User: The target is the putative cysteine protease YraA.

Target sequence: MKKRIAILATNGFEESELKSPKEYLENEGWTADIVSLKAGTIKAWSDGNWSNEYKVDVVLNEAKSENYDALMLPGGVINPDQLRREEQAVNFVRDFFQSKKPVAAICHGPQILVDADVLKGRRVTSFSSIKNDLKNAGAFWEDSEVVVDNGLVTSRNPDDLPAFNKKMVEEIREGKHDSQSV

Starting binder: NEREREEADLRWDLTERKKQKAALEEYKAANPGGSPEVDRDIELMEEQIALVKEDIRKLEAQQ

Structure prediction before any mutation:
Amino acid sequence: MKKRIAILATNGFEESELKSPKEYLENEGWTADIVSLKAGTIKAWSDGNWSNEYKVDVVLNEAKSENYDALMLPGGVINPDQLRREEQAVNFVRDFFQSKKPVAAICHGPQILVDADVLKGRRVTSFSSIKNDLKNAGAFWEDSEVVVDNGLVTSRNPDDLPAFNKKMVEEIREGKHDSQSV
Amino acid sequence: NEREREEADLRWDLTERKKQKAALEEYKAANPGGSPEVDRDIELMEEQIALVKEDIRKLEAQQ
């Protein structure tokens, strides 16, 4: 079944954490759109420097969460900080949880989930610098290469990408899953 | 241990934010016509640097 995934990112995203999952999703025969705040391009961060530019496929104010089967949130330092300040970005993220759709987030990417207020009782991991933010938002944080909690897939850093990508695809294939069968 | 990893990750975040701020400041210096967007990004980095420093301070106080 063909899937359409939203990758929500802006400038300063960690390049490997967008590029690797996007390629992995596309290798499944699925569509992975870069959704961002503005039309044009977003600029990656890699190895302590600005890196390549990536075309924005859909501007957030024109994006409809109902058109997507899943959400993926790459990390980077400035990227999640910028996204979490935008009410429209936070609402877009929250919609995926309200619709019980898979969400995959890596590194600092889970930071916006605090603002979406979707972490109470959830099992997660992340880059450990944001651990206390996630715990204060009600999550159970684990130091693991990947944590899967009922459609929510999280990982810590680029070294975890193989496990992250595998579990992300598995959850997306399942679709709206165990929480829907209650 | 987990605390040592958290402190190292916080210090990594601080270093990366300082690098990104410096890159934005270099761009601004090379383009004196200005950009409100670049100015806002620099301010965001300054705010986040201060927050990370405070998180490091809190972690050190737990020793």
């Amino acid at each position: 079944m063909k899937k359409r995934i939203a990758i929500l990112a802006t400038n300063g995203f960690e390049e490997s954490e967008l590029k690797s999952p996007k390629e992995y999703l596309e290798n499944e025969g699925w569509t992975a759109d870069i959704v961002s705040l503005k039309a044009g391009t977003i600029k990656a961060w890699s190895d302590g420097n600005w890196s390549n530019e990536y075309k924005v496929d859909v501007v957030l104010n024109e994006a409809k969460s109902e058109n997507y089967d899943a959400l993926m949130l790459p990390g980077g330092v400035i990227n999640p900080d910028q996204l979490r300040r935008e009410e429209q970005a936070v609402n877009f993220v929250r919609d995926f949880f309200q619709s019980k759709k898979p969400v995959a987030a890596i590194c600092h990417g889970p930071q916006i989930l605090v603002d979406a207020d979707v972490l109470k009782g959830r099992r997660v991991t992340s880059f450990s610098s944001i651990k206390n933010d996630l715990k204060n938002a009600g999550a159970f944080w684990e130091d693991s290469e990947v944590v899967v909690d009922n459609g929510l897939v999280t990982s810590r850093n680029p070294d975890d990408l193989p496990a992250f990508n595998k579990k992300m695809v598995e959850e997306i294939r399942e679709g709206k899953h165990d929480s829907q069968s209650v | 241990n987990e605390r040592e990893r958290e402190e190292a990750d916080l210090r990594w975040d601080l270093t990366e934010r300082k690098k990104q701020k410096a890159a934005l400041e270099e761009y601004k210096a090379a383009n004196p016509g200005g950009s409100p967007e670049v100015d806002r990004d620099i301010e965001l980095m300054e705010e986040q640097i201060a927050l990370v420093k405070e998180d490091i301070r809190k972690l050190e106080a737990q020793q």

All structures here are computed, so every effect on binding is a prediction, not a measurement. What does p.Gln20Met do in the binder?

Model: It is predicted to stabilize the complex greatly, and this variant becomes the current lead. In helix 1, Gln20 lies against the target's Trp45 and Ile78. Methionine keeps both and adds Val77, probably suiting this greasy patch better than a polar amide. Binder Glu16 and Arg17 also gain contacts with target Val77, though a few others lapse.

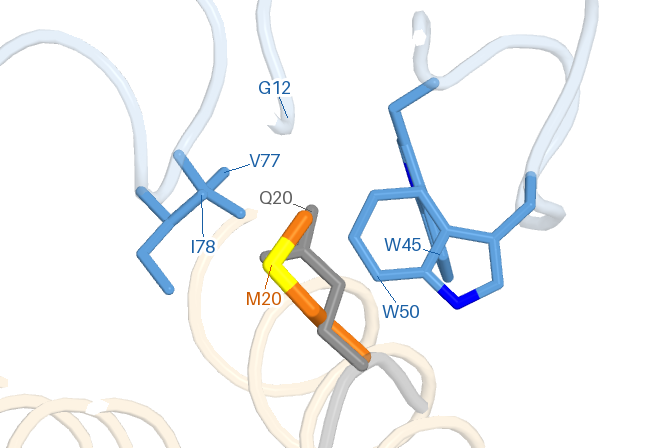
The p.Gln20Met site, with the old side chain gray, the new orange, and target Gly12, Trp45, Trp50, Val77 and Ile78 blue. The close-ups each come from a single predicted structure, whose polar contacts are dashed; the text goes by what most predictions agree on, which may be fewer bonds.

User: What about p.Arg17Tyr with p.Glu47Arg?

Model: The model makes this variant far less likely to bind, so neither is kept. Tyr17 retains arginine's contacts with target Val77 but loses the salt bridge to Asp81. In helix 2, position 47 goes from no steady contact to placing a positive charge near target Arg85. Either change could be responsible.

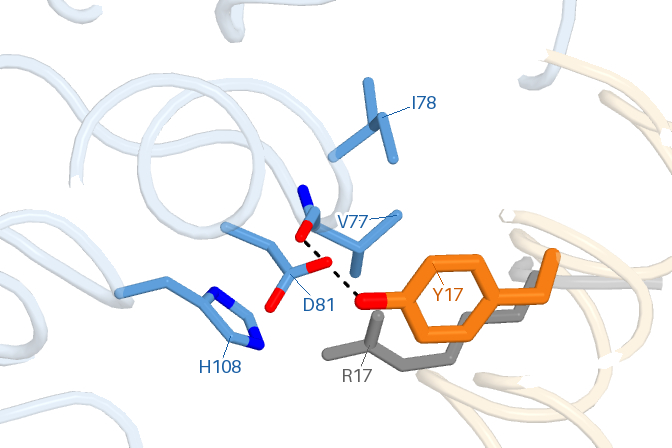
The p.Arg17Tyr site with target Val77, Ile78, Asp81 and His108.

User: And p.Glu25Leu?

Model: Predicted binding is essentially unchanged, and the current lead stays. Neither side chain at this helix 1 position steadily touches the target.

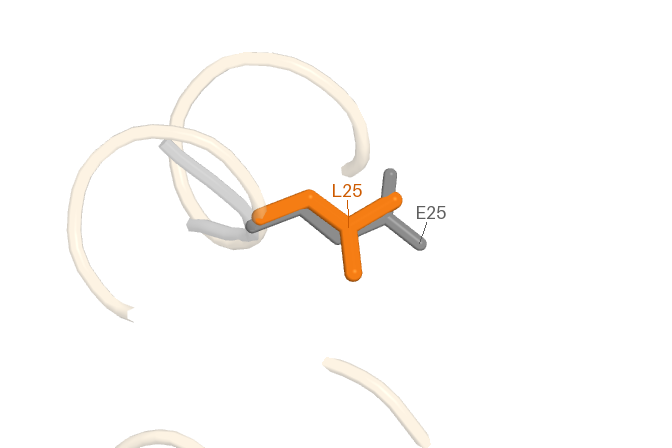
The p.Glu25Leu site, with no target residue near enough to draw.

User: How does p.Glu37Ser fare?

Model: It is predicted to destabilize the complex greatly and is dropped. Glu37, in helix 2, forms a salt bridge with target Lys38. Short, neutral serine makes no lasting contact, suggesting that the charge pair matters. Binder Asp13 also loses contact with target Phe127.

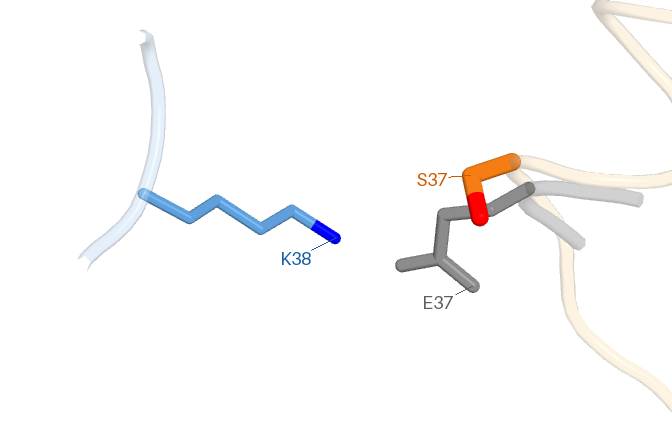
The p.Glu37Ser site with target Lys38.

User: What happens with p.Gln48Leu?

Model: This variant is more likely to bind, by the model, and becomes the current lead. Gln48, in helix 2, rests against target Asp81. Leucine also reaches the target's Ile78, plausibly extending the hydrophobic interface. Meanwhile, binder Trp12 gains contact with target Val77, and binder Asp41 loses contact with target Ile78.

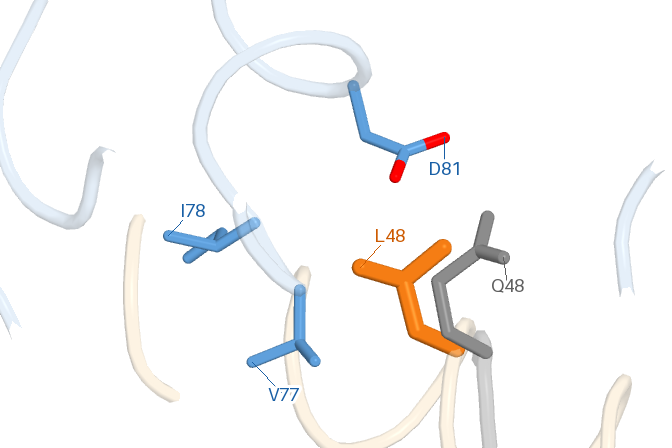
The p.Gln48Leu site with target Val77, Ile78 and Asp81.

User: And p.Trp12Thr?

Model: The substitution is predicted to destabilize the complex, so Trp12 stays. Its broad ring extends from helix 1 across target Val77 and Phe127. Threonine touches only Phe127 and probably buries less nonpolar surface.

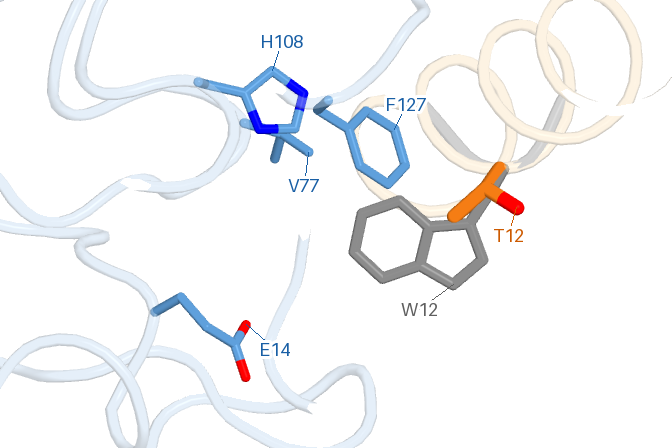
The p.Trp12Thr site with target Glu14, Val77, His108 and Phe127.

User: What does p.Asp41Glu do?

Model: Modelled stability holds level, and the current lead stands. Asp41, in helix 2, hydrogen-bonds to target Gln82, whereas the longer glutamate only grazes target Asn11, Ile78 and Gln82. That bond appears dispensable.

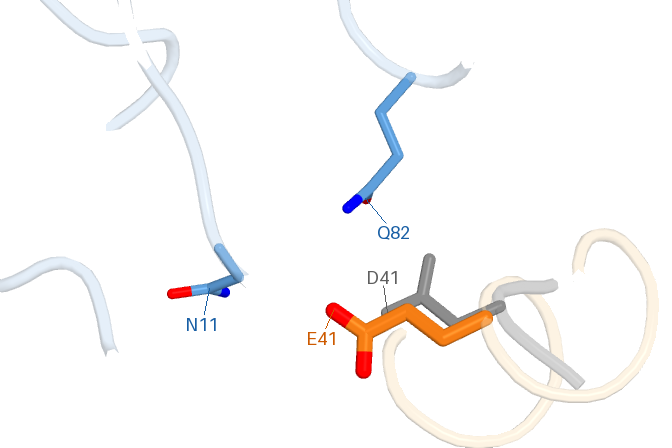
The p.Asp41Glu site with target Asn11 and Gln82.

User: How about p.Asp9Asn with p.Asp13Leu?

Model: Binding becomes far less likely in the model, and both are discarded. In helix 1, Asp9 touches target Phe127 and hydrogen-bonds to the side chain and backbone of Ser128. Binder Asp13 hydrogen-bonds to target His108 and Ser129, which leucine's side chain cannot do. The variant has no reliable placement, however, and neither substitution can be singled out.

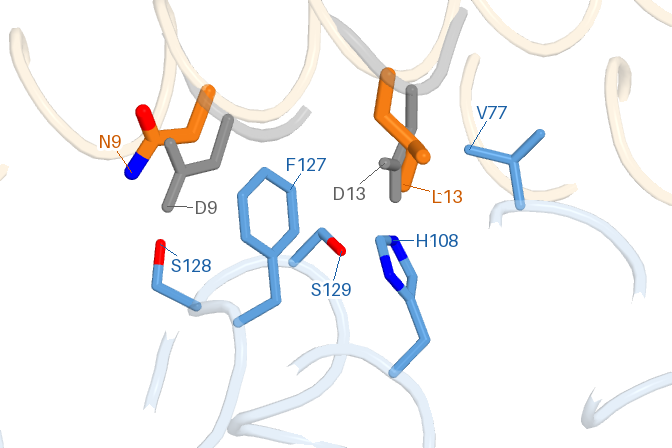
The p.Asp9Asn and p.Asp13Leu sites, overlaid on the earlier pose, with target Val77, His108, Phe127, Ser128 and Ser129.

User: And p.Lys19Leu?

Model: By the model, it is about as likely to bind as the current lead, which stays. Lys19, in helix 1, lies against target Trp45 and Gly48. Leucine keeps the Trp45 contact, perhaps standing in for lysine's hydrocarbon stem. A salt bridge also appears between binder Arg40 and target Glu86.

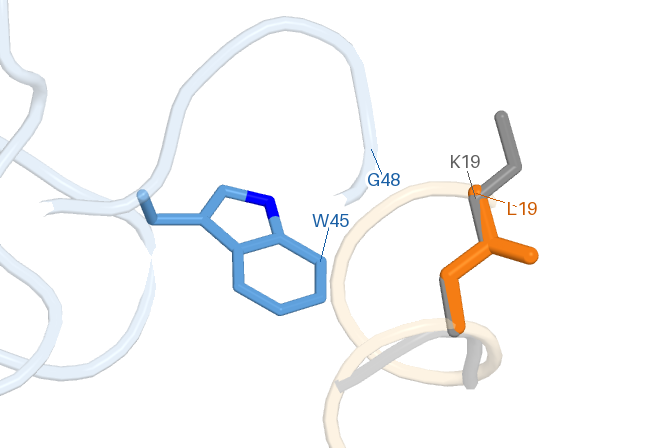
The p.Lys19Leu site with target Trp45 and Gly48.

User: What comes of p.Asp9Gln?

Model: Strong destabilization is predicted, so Asp9 remains. Glutamine is longer and neutral and may not fit where aspartate bonds to target Ser128, but its pose is too uncertain to tell.

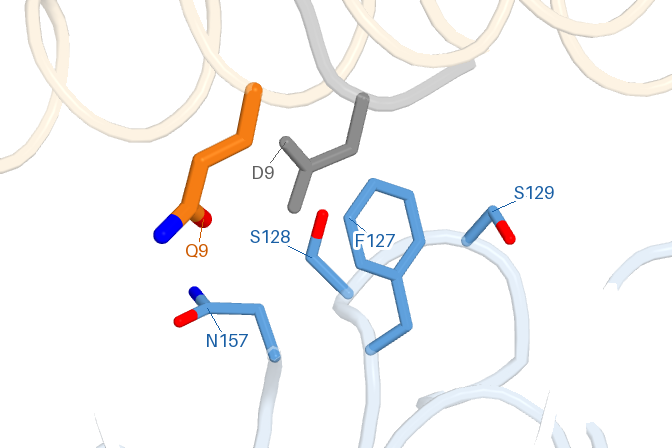
The p.Asp9Gln site with target Phe127, Ser128, Ser129 and Asn157.

User: And p.Asp9Val?

Model: This variant is computed to be much less likely to bind and is set aside. Valine replaces the carboxylate facing target Ser128 with a branched, nonpolar group that might crowd the loop. No trustworthy pose is available to confirm that.

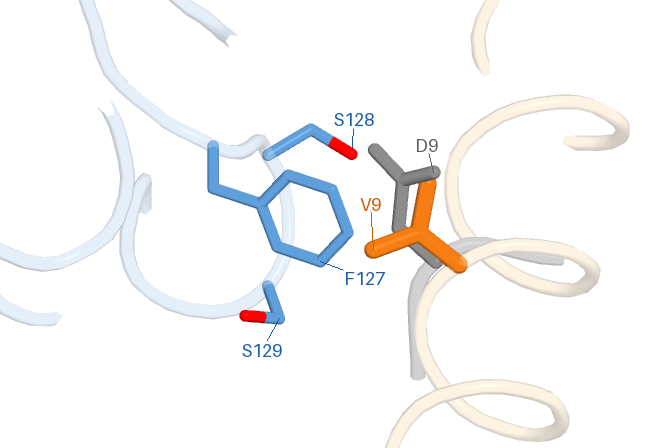
The p.Asp9Val site, overlaid on the earlier pose, with target Phe127, Ser128 and Ser129.

User: What about p.Asp13Ser with p.Leu44Met?

Model: Together they are predicted to destabilize the complex severely, and neither is carried forward. Serine may be too short for Asp13's bonds to target His108 and Ser129. Methionine could disturb helix 2, where Leu44 fits against target Ile78, Asp81, Gln82 and Arg85. The variant cannot be placed reliably, so the cause stays open.

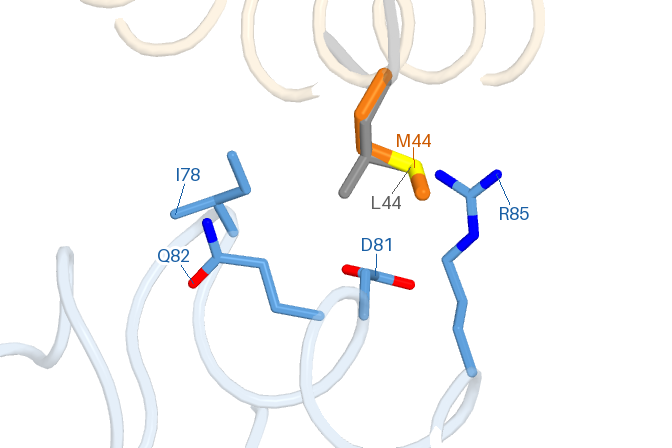
The p.Leu44Met site, overlaid on the earlier pose, with target Ile78, Asp81, Gln82 and Arg85.

User: And p.Tyr27Asp with p.Asp41Asn?

Model: The pair is predicted to stabilize the complex, and both join the current lead. Tyr27, in helix 1, has no steady partner, while Asp27 hydrogen-bonds to target Trp50. Asn41 keeps the bond to target Gln82 and also settles against it and Ile78. Elsewhere, binder Arg5 meets target Asp143, and binder Glu37 bonds to target Asn11. The gain could come from either substitution or both.

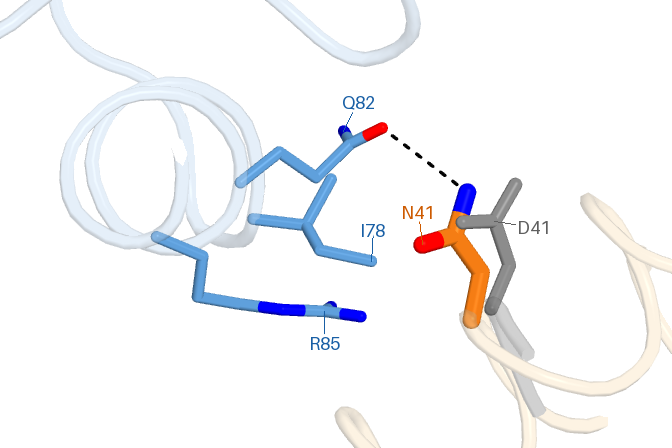
The p.Asp41Asn site with target Ile78, Gln82 and Arg85.

User: How does p.Asp9Leu fare?

Model: The model finds it far less likely to bind, so it is dropped. Leucine still touches target Phe127 but loses the bonds to Ser128. Its bulk may shift the helix, since binder Glu2 loses its salt bridge to target Lys131 and binder Trp12 parts from target Val77.

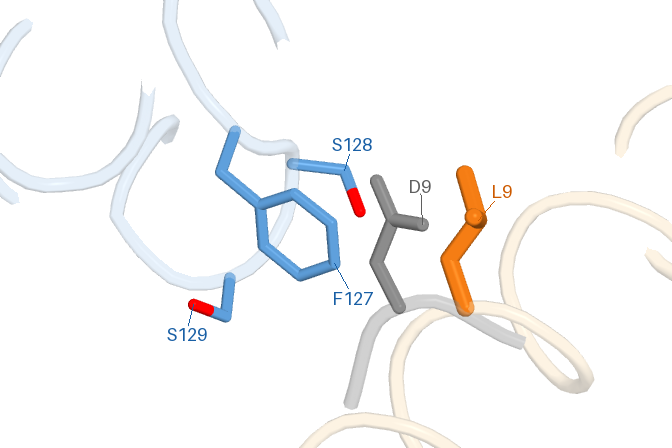
The p.Asp9Leu site with target Phe127, Ser128 and Ser129.

User: What about p.Glu16Gln with p.Glu25Leu?

Model: Predicted stability hardly moves, and the current lead is retained. In helix 1, Gln16 preserves glutamate's hydrogen bond to target Trp45 and its contact with Val77, so the charge seems unnecessary. Binder position 25 still has no steady partner.

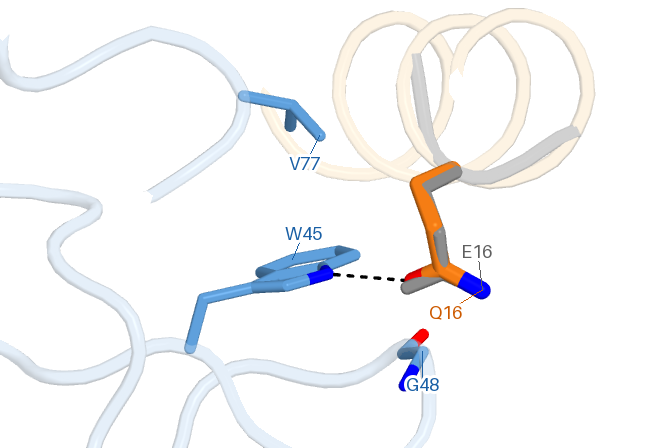
The p.Glu16Gln site with target Trp45, Gly48 and Val77.

User: And p.Glu6Leu with p.Arg17Lys?

Model: Binding is modelled as about equally likely, so neither is adopted. In helix 1, position 6 trades a salt bridge with target Lys131 for contact with Ser128. Binder Lys17 keeps the backbone hydrogen bond to target Val77 but loses the bridge to Asp81. These bridges may matter little, or the effects may offset each other.

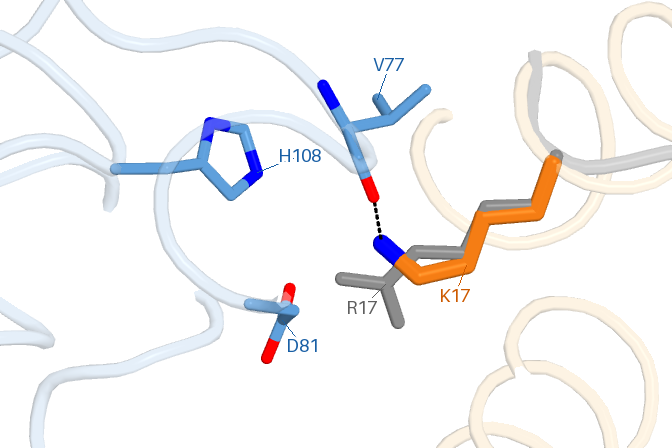
The p.Arg17Lys site with target Val77, Asp81 and His108.

User: What does p.Asp9Ala do?

Model: It is predicted to leave stability about the same, and the current lead stays. Alanine gives up the hydrogen bonds but nestles against target Phe127, Ser128 and Ser129. Lost bonds alone therefore cannot explain the glutamine, valine and leucine results. More likely, the site is cramped, accepting a tiny side chain or a well-bonded aspartate.

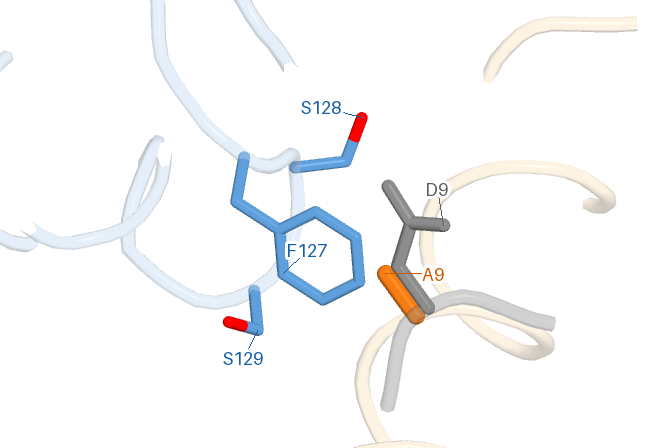
The p.Asp9Ala site with target Phe127, Ser128 and Ser129.

User: Which design is best overall?

Model: The one carrying p.Gln20Met, p.Tyr27Asp, p.Asp41Asn and p.Gln48Leu. By the model, it is far more likely to bind than the starting binder, and its interface is confidently predicted.

Final binder: NEREREEADLRWDLTERKKMKAALEEDKAANPGGSPEVDRNIELMEELIALVKEDIRKLEAQQ

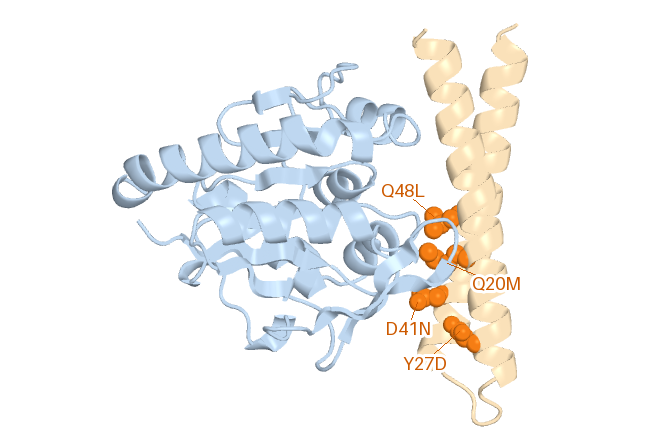
The whole complex, with the target pale blue, the binder pale orange and the substituted side chains as orange spheres.

User: What does this target want from a binder?

Model: The predictions favor nonpolar coverage of the target's Trp45, Val77, Ile78 and Phe127, with binder Met20 giving the largest gain, and Leu48 and a large ring at position 12 also helping. Around that core, they favor binder Glu37 opposite target Lys38, and the binder pair Asp27 and Asn41 bonding to target Trp50 and Gln82. Binder Asp13 and Leu44 look worth keeping for hydrogen bonding and packing respectively, though neither is changed alone.

At binder position 9, the predictions favor aspartate or alanine and strongly disfavor glutamine, valine and leucine. They also argue against threonine at 12, serine at 37, and Tyr17 combined with Arg47. Leucine at binder position 19 or 25 is tolerated but brings no predicted gain.